# A nanobody against a glutaredoxin domain from Rhodospirillales

The target is a glutaredoxin domain-containing protein from Rhodospirillales. Its binding site spans a strand region (I57, H60, L61, I62), a helical face (T67, R70, Y71, P74, L75, R78) and a neighbouring loop (L46, P47, G48).

Target sequence: MLVELYARKDCVFCGKVRAWFARHQIPYIEHTVSGVDDFARMQERLPGARSIPQVVIDDHLIGGLDTLLRYEGPLLERLKGPTPPLDAAPAASPSS

Starting nanobody: EVQLVESGGGLVQAGGSLRLSCVASGITLSPYHNAWYRQPPGNERDWVATILLDITDYADSVKGRFTVSRDNAKNTLYLQMNSLEPEDTATYYCWDQLNGIWGQGTLVTVSS

This is the structural model for those sequences.
Amino acid sequence: MLVELYARKDCVFCGKVRAWFARHQIPYIEHTVSGVDDFARMQERLPGARSIPQVVIDDHLIGGLDTLLRYEGPLLERLKGPTPPLDAAPAASPSS
Amino acid sequence: EVQLVESGGGLVQAGGSLRLSCVASGITLSPYHNAWYRQPPGNERDWVATILLDITDYADSVKGRFTVSRDNAKNTLYLQMNSLEPEDTATYYCWDQLNGIWGQGTLVTVSS
């Protein structure tokens, strides 16, 4: 599972997304969006993006901070939940 | 050639039902963030329903009466509207977040 963040260092909302990822121990790749050229490159992949931050999970555009917080519960379940299927038979004994 | 085309609108009596469709071409809808909005006559466009991955969400005014769904094989977004009220009268638009595009809209008129 691949989580990506389009962000800038001095962006308050971007910082809140980073804190959310850190709080929930979600690893991610950050793409720096600094200036108009970087924004245009982001829009080549995400033509509808009008702002930063933008969160992408497994090539699926989730959206910005508002979407992340609004759907936090279901998104966390997906990020930590089983892919089809969580094999209950693996050698792993403890549930974590 | 990327476009969204809504259909299924029309005139219906209060208490009735309609199913709106939004067919996408040139893009893939699922599993991106897609939504239905509506614009009542003389008013601004209001959010109605969202589907994001397997998550669905609704405006309070339609919760329990409307159901959003998506058929990935047909690249189509649906809005099932039940127990329609005159206040649901509006032009309904589908929206695709990934590409930032809107359909042209389909008019729903609910008579008393």

Residues are numbered sequentially along each chain, without an antibody numbering scheme. At the start, the nanobody's CDR1 lay against target H60, CDR2 covered I62 and the helical face, and CDR3 reached L61 and the loop. All structures and binding effects described here came from calculation, not experiment. Each mutant was compared with the parent sequence, the best design up to that point.

## T50R, I55V and N99R

Combining T50R and I55V in CDR2 with N99R in CDR3 gave a much poorer predicted binder. Binder I55 had packed against target Y71, P74 and L75, while T50 and N99 only grazed the surface. The mutant could not be placed reliably. A shortened hydrophobic side chain or the bulky new arginines might each have contributed.

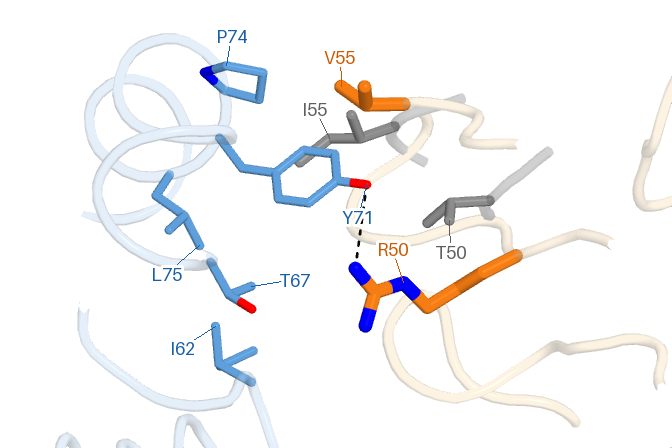
T50R and I55V near target Y71, P74 and L75, with old side chains gray, new ones orange and target residues blue. The close-ups each come from a single predicted structure, whose polar contacts are dashed; the text follows the consensus of the predictions, so the two can differ.

## L52F and D54T

The CDR2 pair L52F and D54T was predicted to weaken binding. Phenylalanine kept the leucine's contacts with target I62 and Y71 and added T67 and L75, but threonine lost the aspartate's faint contact with target R78. Binder L53 and D57 also lost some packing. Removing a negative charge near R78 may have outweighed the broader coverage, though the mutations were not separated.

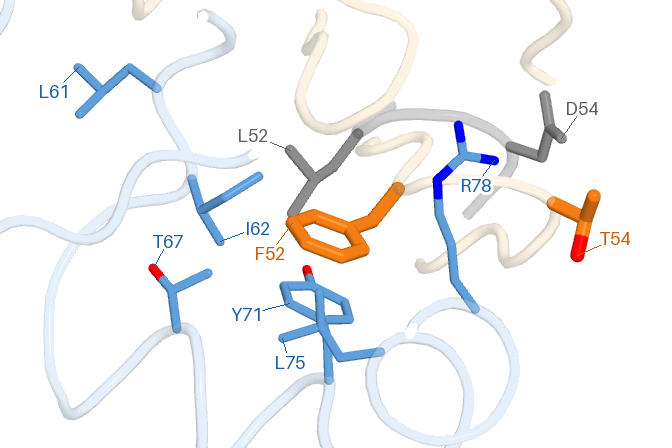
L52F and D54T beside target I62, Y71, L75 and R78.

## Y32A and L52K

Y32A in CDR1, together with L52K in CDR2, was expected to hurt binding badly, and no dependable complex emerged. Alanine removed the ring that had rested on target H60. Lysine brought a charge to the position facing target I62 and Y71, where shedding its water would probably be costly.

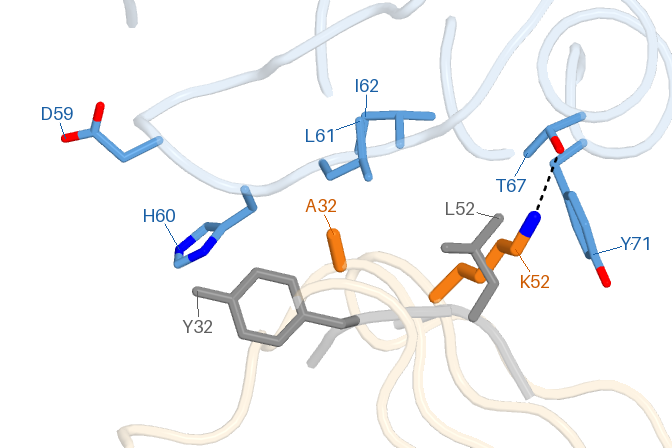
Y32A and L52K near target H60, I62 and Y71.

## L98E

The single CDR3 mutation L98E was predicted to strengthen binding. Leucine had packed on target L46, P47 and L61. Glutamate gave up P47, kept the backbone-to-backbone hydrogen bond with G48, and added hydrogen bonds to H60 and the backbone of L61. Its methylene groups could still pack while its carboxylate reached polar partners, a likely reason for the gain.

Meanwhile, binder Y32 settled against target I57 and I62, although L53 and Q97 lost some packing. This mutant became the parent sequence.

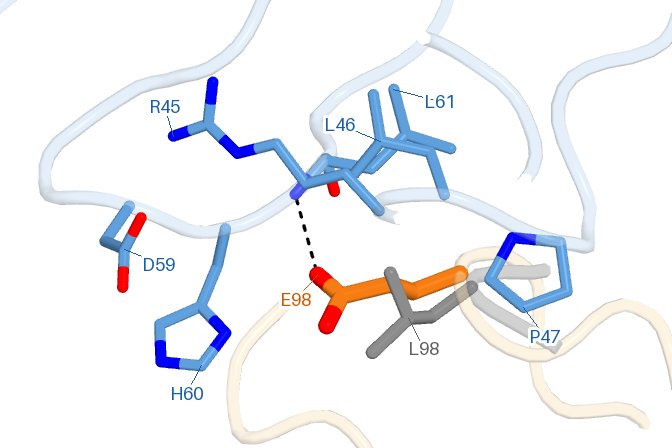
L98E among target L46, P47, H60 and L61.

## I55Y and Q97L

Adding I55Y in CDR2 and Q97L in CDR3 produced a better predicted binder. Isoleucine had lain on target P74, L75 and R78, whereas tyrosine lay on Y71 and P74, a ring-rich surface suited to an aromatic partner. Leucine packed on target L61 and I62, where glutamine had made little contact.

Binder H33 and L52 also gained packing on target T67, while a salt bridge from binder D54 to target R78 disappeared. Improved nonpolar fit may explain the result, but neither mutation could be credited alone. Both were kept.

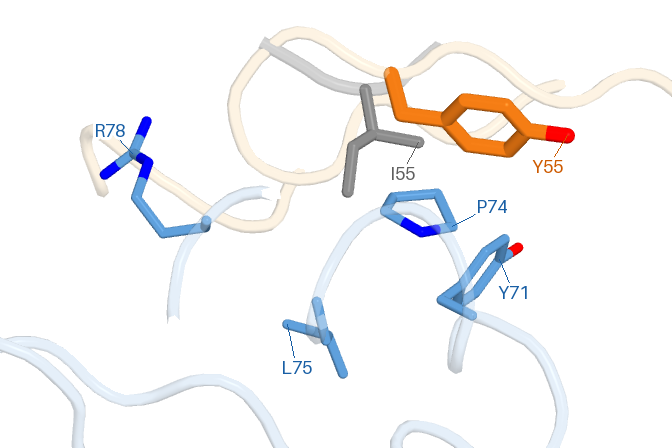
I55Y beside target Y71, P74, L75 and R78.

## D57Y

On its own, D57Y was predicted to weaken binding sharply. This CDR2 aspartate had formed a salt bridge with target R70 and a hydrogen bond with Y71. Tyrosine packed on Y71 and P74 but supplied neither polar interaction, and binder L52 slipped off target I62 and T67. A new hydrogen bond from binder Y55 to target E77 evidently could not compensate.

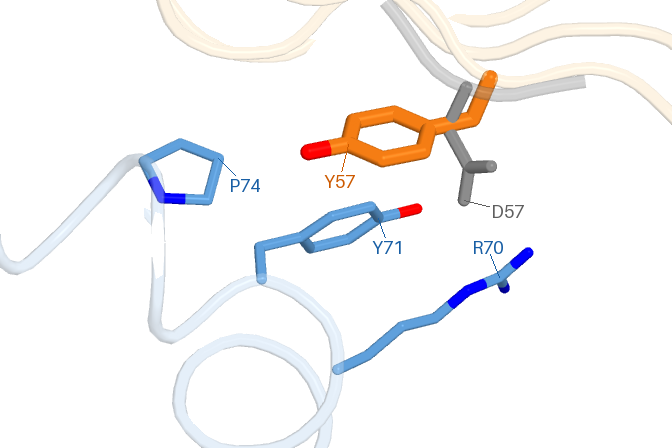
D57Y next to target R70, Y71 and P74.

## L53R and E98N

The mutant carrying L53R in CDR2 and E98N in CDR3 was a far poorer predicted binder, with no trustworthy placement on the target. Binder L53 had packed on target R78, so arginine there risked charge repulsion. At position 98, the shorter, neutral asparagine may have been unable to reach target H60.

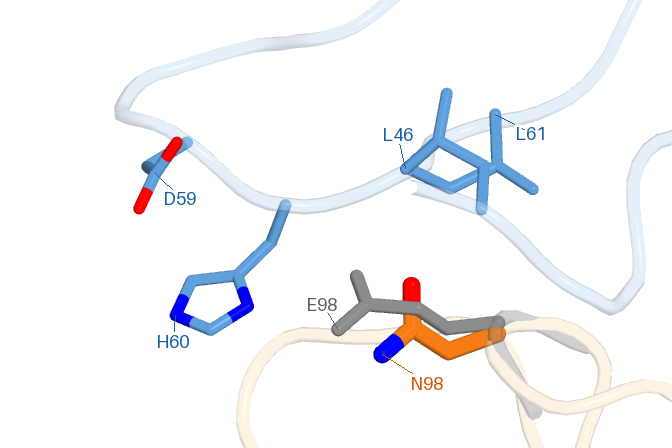
E98N, overlaid on the parent's pose, near target H60 and L61.

## D57I and E98I

D57I and E98I together were expected to hurt greatly, and the binding mode became uncertain. Isoleucine side chains could reproduce neither the CDR2 salt bridge to target R70 nor the CDR3 hydrogen bond to target H60. The design had probably lost polar anchors on both sides of the site.

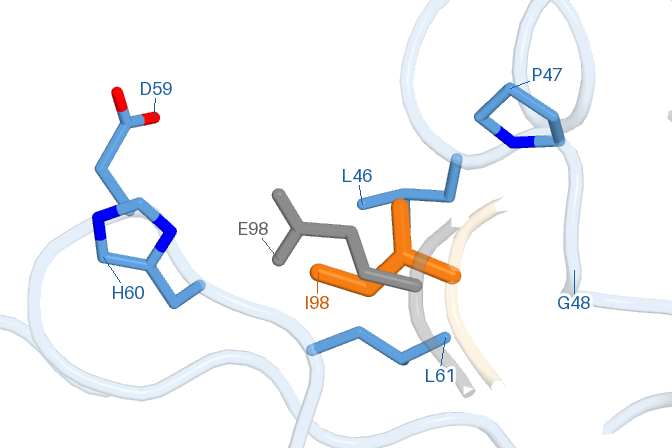
E98I, superimposed on the parent's pose, near target G48, H60 and L61.

## L97H, E98N and N99R

Predicted binding fell steeply with the CDR3 mutations L97H, E98N and N99R. Histidine retained the leucine's contact with target L61 but not I62. Asparagine preserved hydrogen bonds to the target backbone at G48 and L61, yet lost H60, consistent with its shorter reach. Arginine, like the residue it replaced, merely brushed target P47 and G48. Binder Y32 and L52 lost contacts too, suggesting that the disturbance spread beyond CDR3.

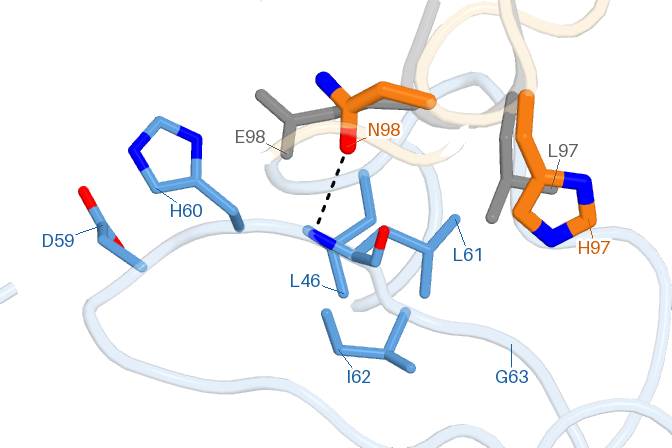
L97H and E98N beside target H60, L61 and I62.

## Y32W, H33K and L52F

Y32W and H33K in CDR1, combined with L52F in CDR2, were expected to help binding. In a shifted pose, tryptophan covered target I57, H60 and I62, as tyrosine had, and extended to M1, L75 and R78, though the hydrogen bond to the I57 backbone was lost. Lysine hydrogen-bonded to target T67, whereas histidine had packed there and bonded to the I62 backbone. Phenylalanine added target P74 to the leucine's patch of I62, T67, Y71 and L75.

The larger rings plausibly filled the surface between strand and helix more completely. L52F had earlier appeared in a poorer predicted binder, so its value may depend on the surrounding sequence. All three mutations entered the parent sequence.

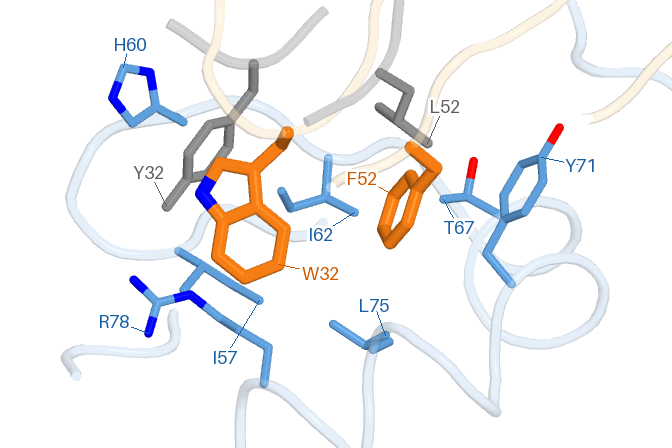
Y32W and L52F against target I57, H60, I62, Y71 and L75.

## T50S and L97Y

With T50S in CDR2 and L97Y in CDR3, the nanobody was a markedly poorer predicted binder. Serine, lacking threonine's methyl group, lost most of the contact with target Y71. Tyrosine stayed on target L61 and reached G63 and Q54, hydrogen-bonding to the latter. However, binder E98 lost its bond to the L61 backbone, and binder F52 and D57 lost some helical packing. The new contacts seemed to come at the expense of established ones.

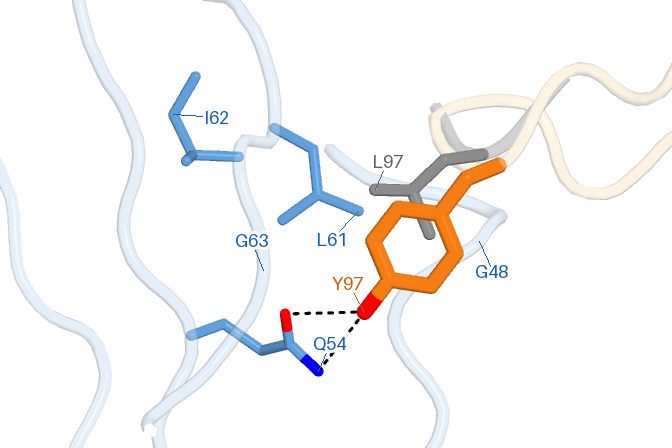
L97Y near target Q54, L61 and G63.

## F52I and W95S

F52I in CDR2 and W95S in CDR3 were predicted to weaken binding substantially. The pose shifted, and isoleucine held only target Y71 and L75, abandoning I62, T67 and P74. Serine lost the tryptophan's contact with S96 in the target's tail, and binder L97 left target L61. Both mutations removed aromatic bulk, so either could have undermined the fit.

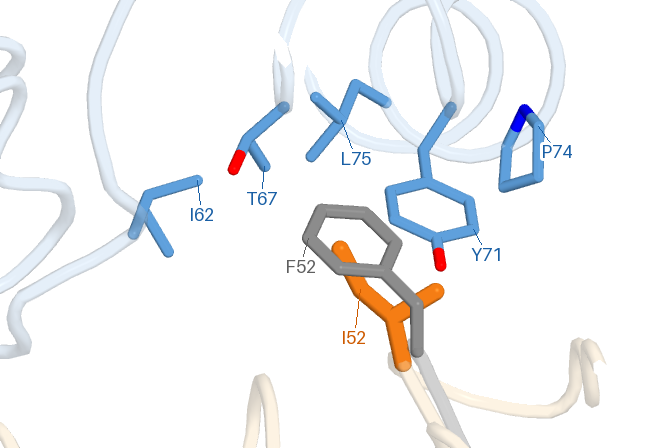
F52I facing target I62, T67, Y71, P74 and L75.

## L53P and L97F

A large loss of predicted binding followed L53P and L97F, and no convincing complex was obtained. The leucines had packed on target R78 and L61, respectively. Proline may have distorted the CDR2 backbone, or phenylalanine may have crowded CDR3, but there were no new contacts from which to judge.

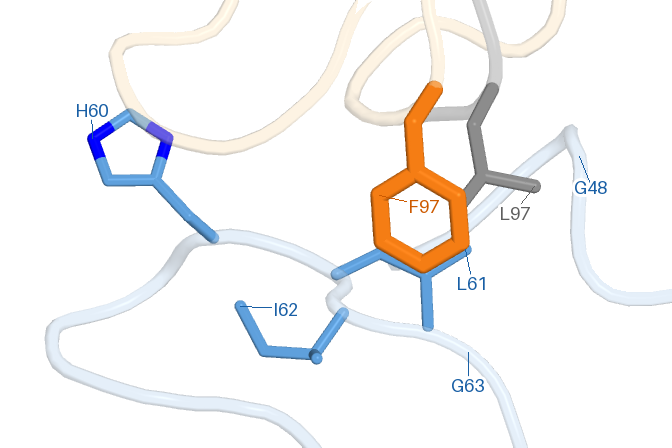
L97F, laid onto the parent's pose, near target H60, L61 and I62.

## D57A

D57A alone was expected to hurt binding severely. Alanine scarcely reached target R70 and Y71, leaving CDR2 without the aspartate's salt bridge, hydrogen bond and packing. Elsewhere, binder L97 gained target I62 and binder W32 lost target M1. Since both small alanine and large tyrosine fared badly here, the missing carboxylate was a likelier explanation than size.

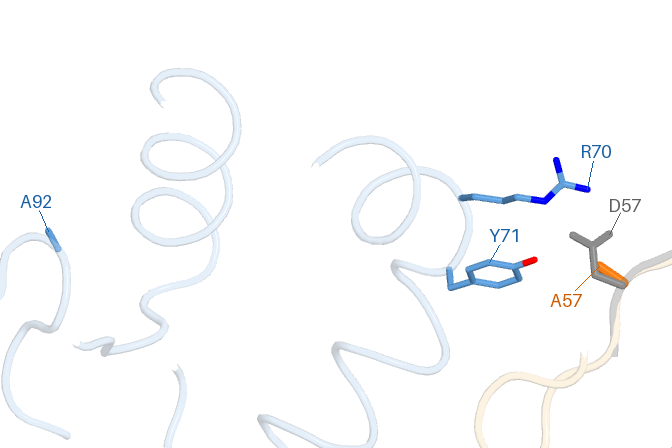
D57A beside target R70 and Y71.

## L97G, E98Q and G100R

The CDR3 combination L97G, E98Q and G100R made a much poorer predicted binder that could not be positioned with confidence. Glycine removed the side chain packing on target L61, and glutamine neutralised the group beside target H60. Arginine added bulk and positive charge where binder G100 had skimmed target P47, G48 and R50. Any of these could have been responsible.

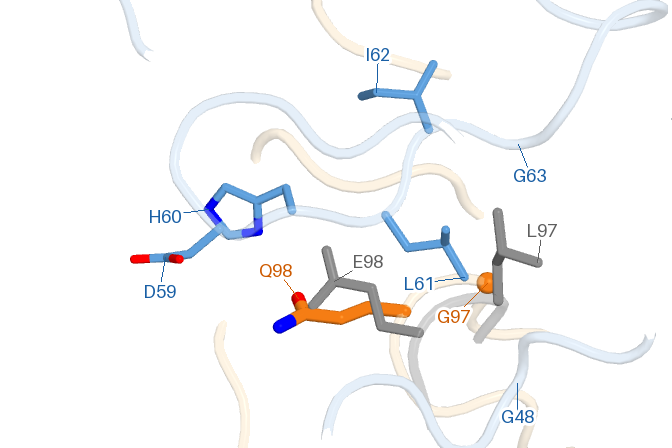
L97G and E98Q, overlaid on the parent's pose, near target G48, H60 and L61.

## F52K

By itself, F52K was predicted to weaken binding drastically, leaving no reliable pose. The CDR2 phenylalanine had spanned target I62, T67, Y71, P74 and L75. Lysine offered no broad face to this largely nonpolar patch and probably left its charge poorly solvated, in keeping with the earlier mutant containing L52K.

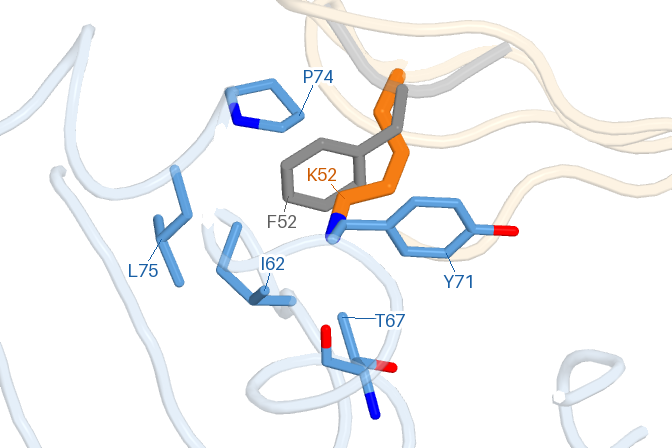
F52K, superimposed on the parent's pose, near target I62, Y71 and L75.

## The resulting design

The best design carried Y32W, H33K, L52F, I55Y, Q97L and L98E. It was a far better predicted binder than the starting nanobody, and its interface was modelled with confidence.

Final nanobody: EVQLVESGGGLVQAGGSLRLSCVASGITLSPWKNAWYRQPPGNERDWVATIFLDYTDYADSVKGRFTVSRDNAKNTLYLQMNSLEPEDTATYYCWDLENGIWGQGTLVTVSS

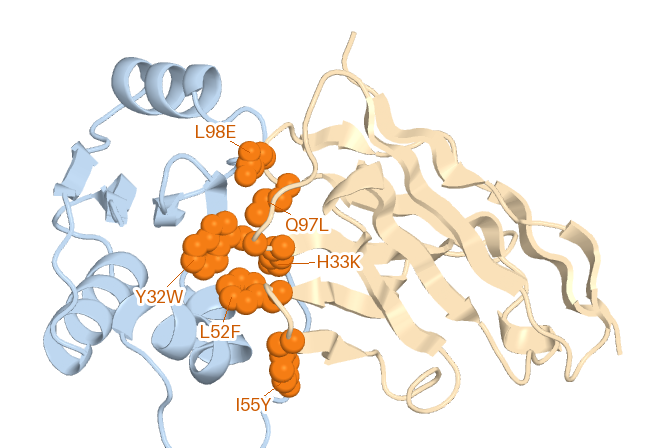
The final complex, with the target pale blue, the nanobody pale orange and the mutated side chains as orange spheres.

## What the target asks of a binder

The predictions favored a hydrophobic centre flanked by acidic anchors. In the centre, binder W32 and F52 spread over target I62, L75 and their neighbours. Support came from binder Y55 on target Y71 and P74, T50 on Y71, L53 on R78, L97 on L61, and K33 hydrogen-bonding to T67. These preferences rested mostly on combined mutations and were correspondingly less certain.

Single mutations gave the clearest evidence. They favored aspartate at binder position 57, paired with target R70 and Y71, and glutamate at position 98, long enough to reach target H60 while bonding to the L61 backbone. They also argued strongly against lysine in the nonpolar patch served by position 52.

The predictions further discouraged shrinking the central rings, replacing L97 with glycine or an aromatic residue, and adding arginine around the rim, although each was tried only alongside other mutations. Extra contacts were a poor trade when they came with the loss of an anchor.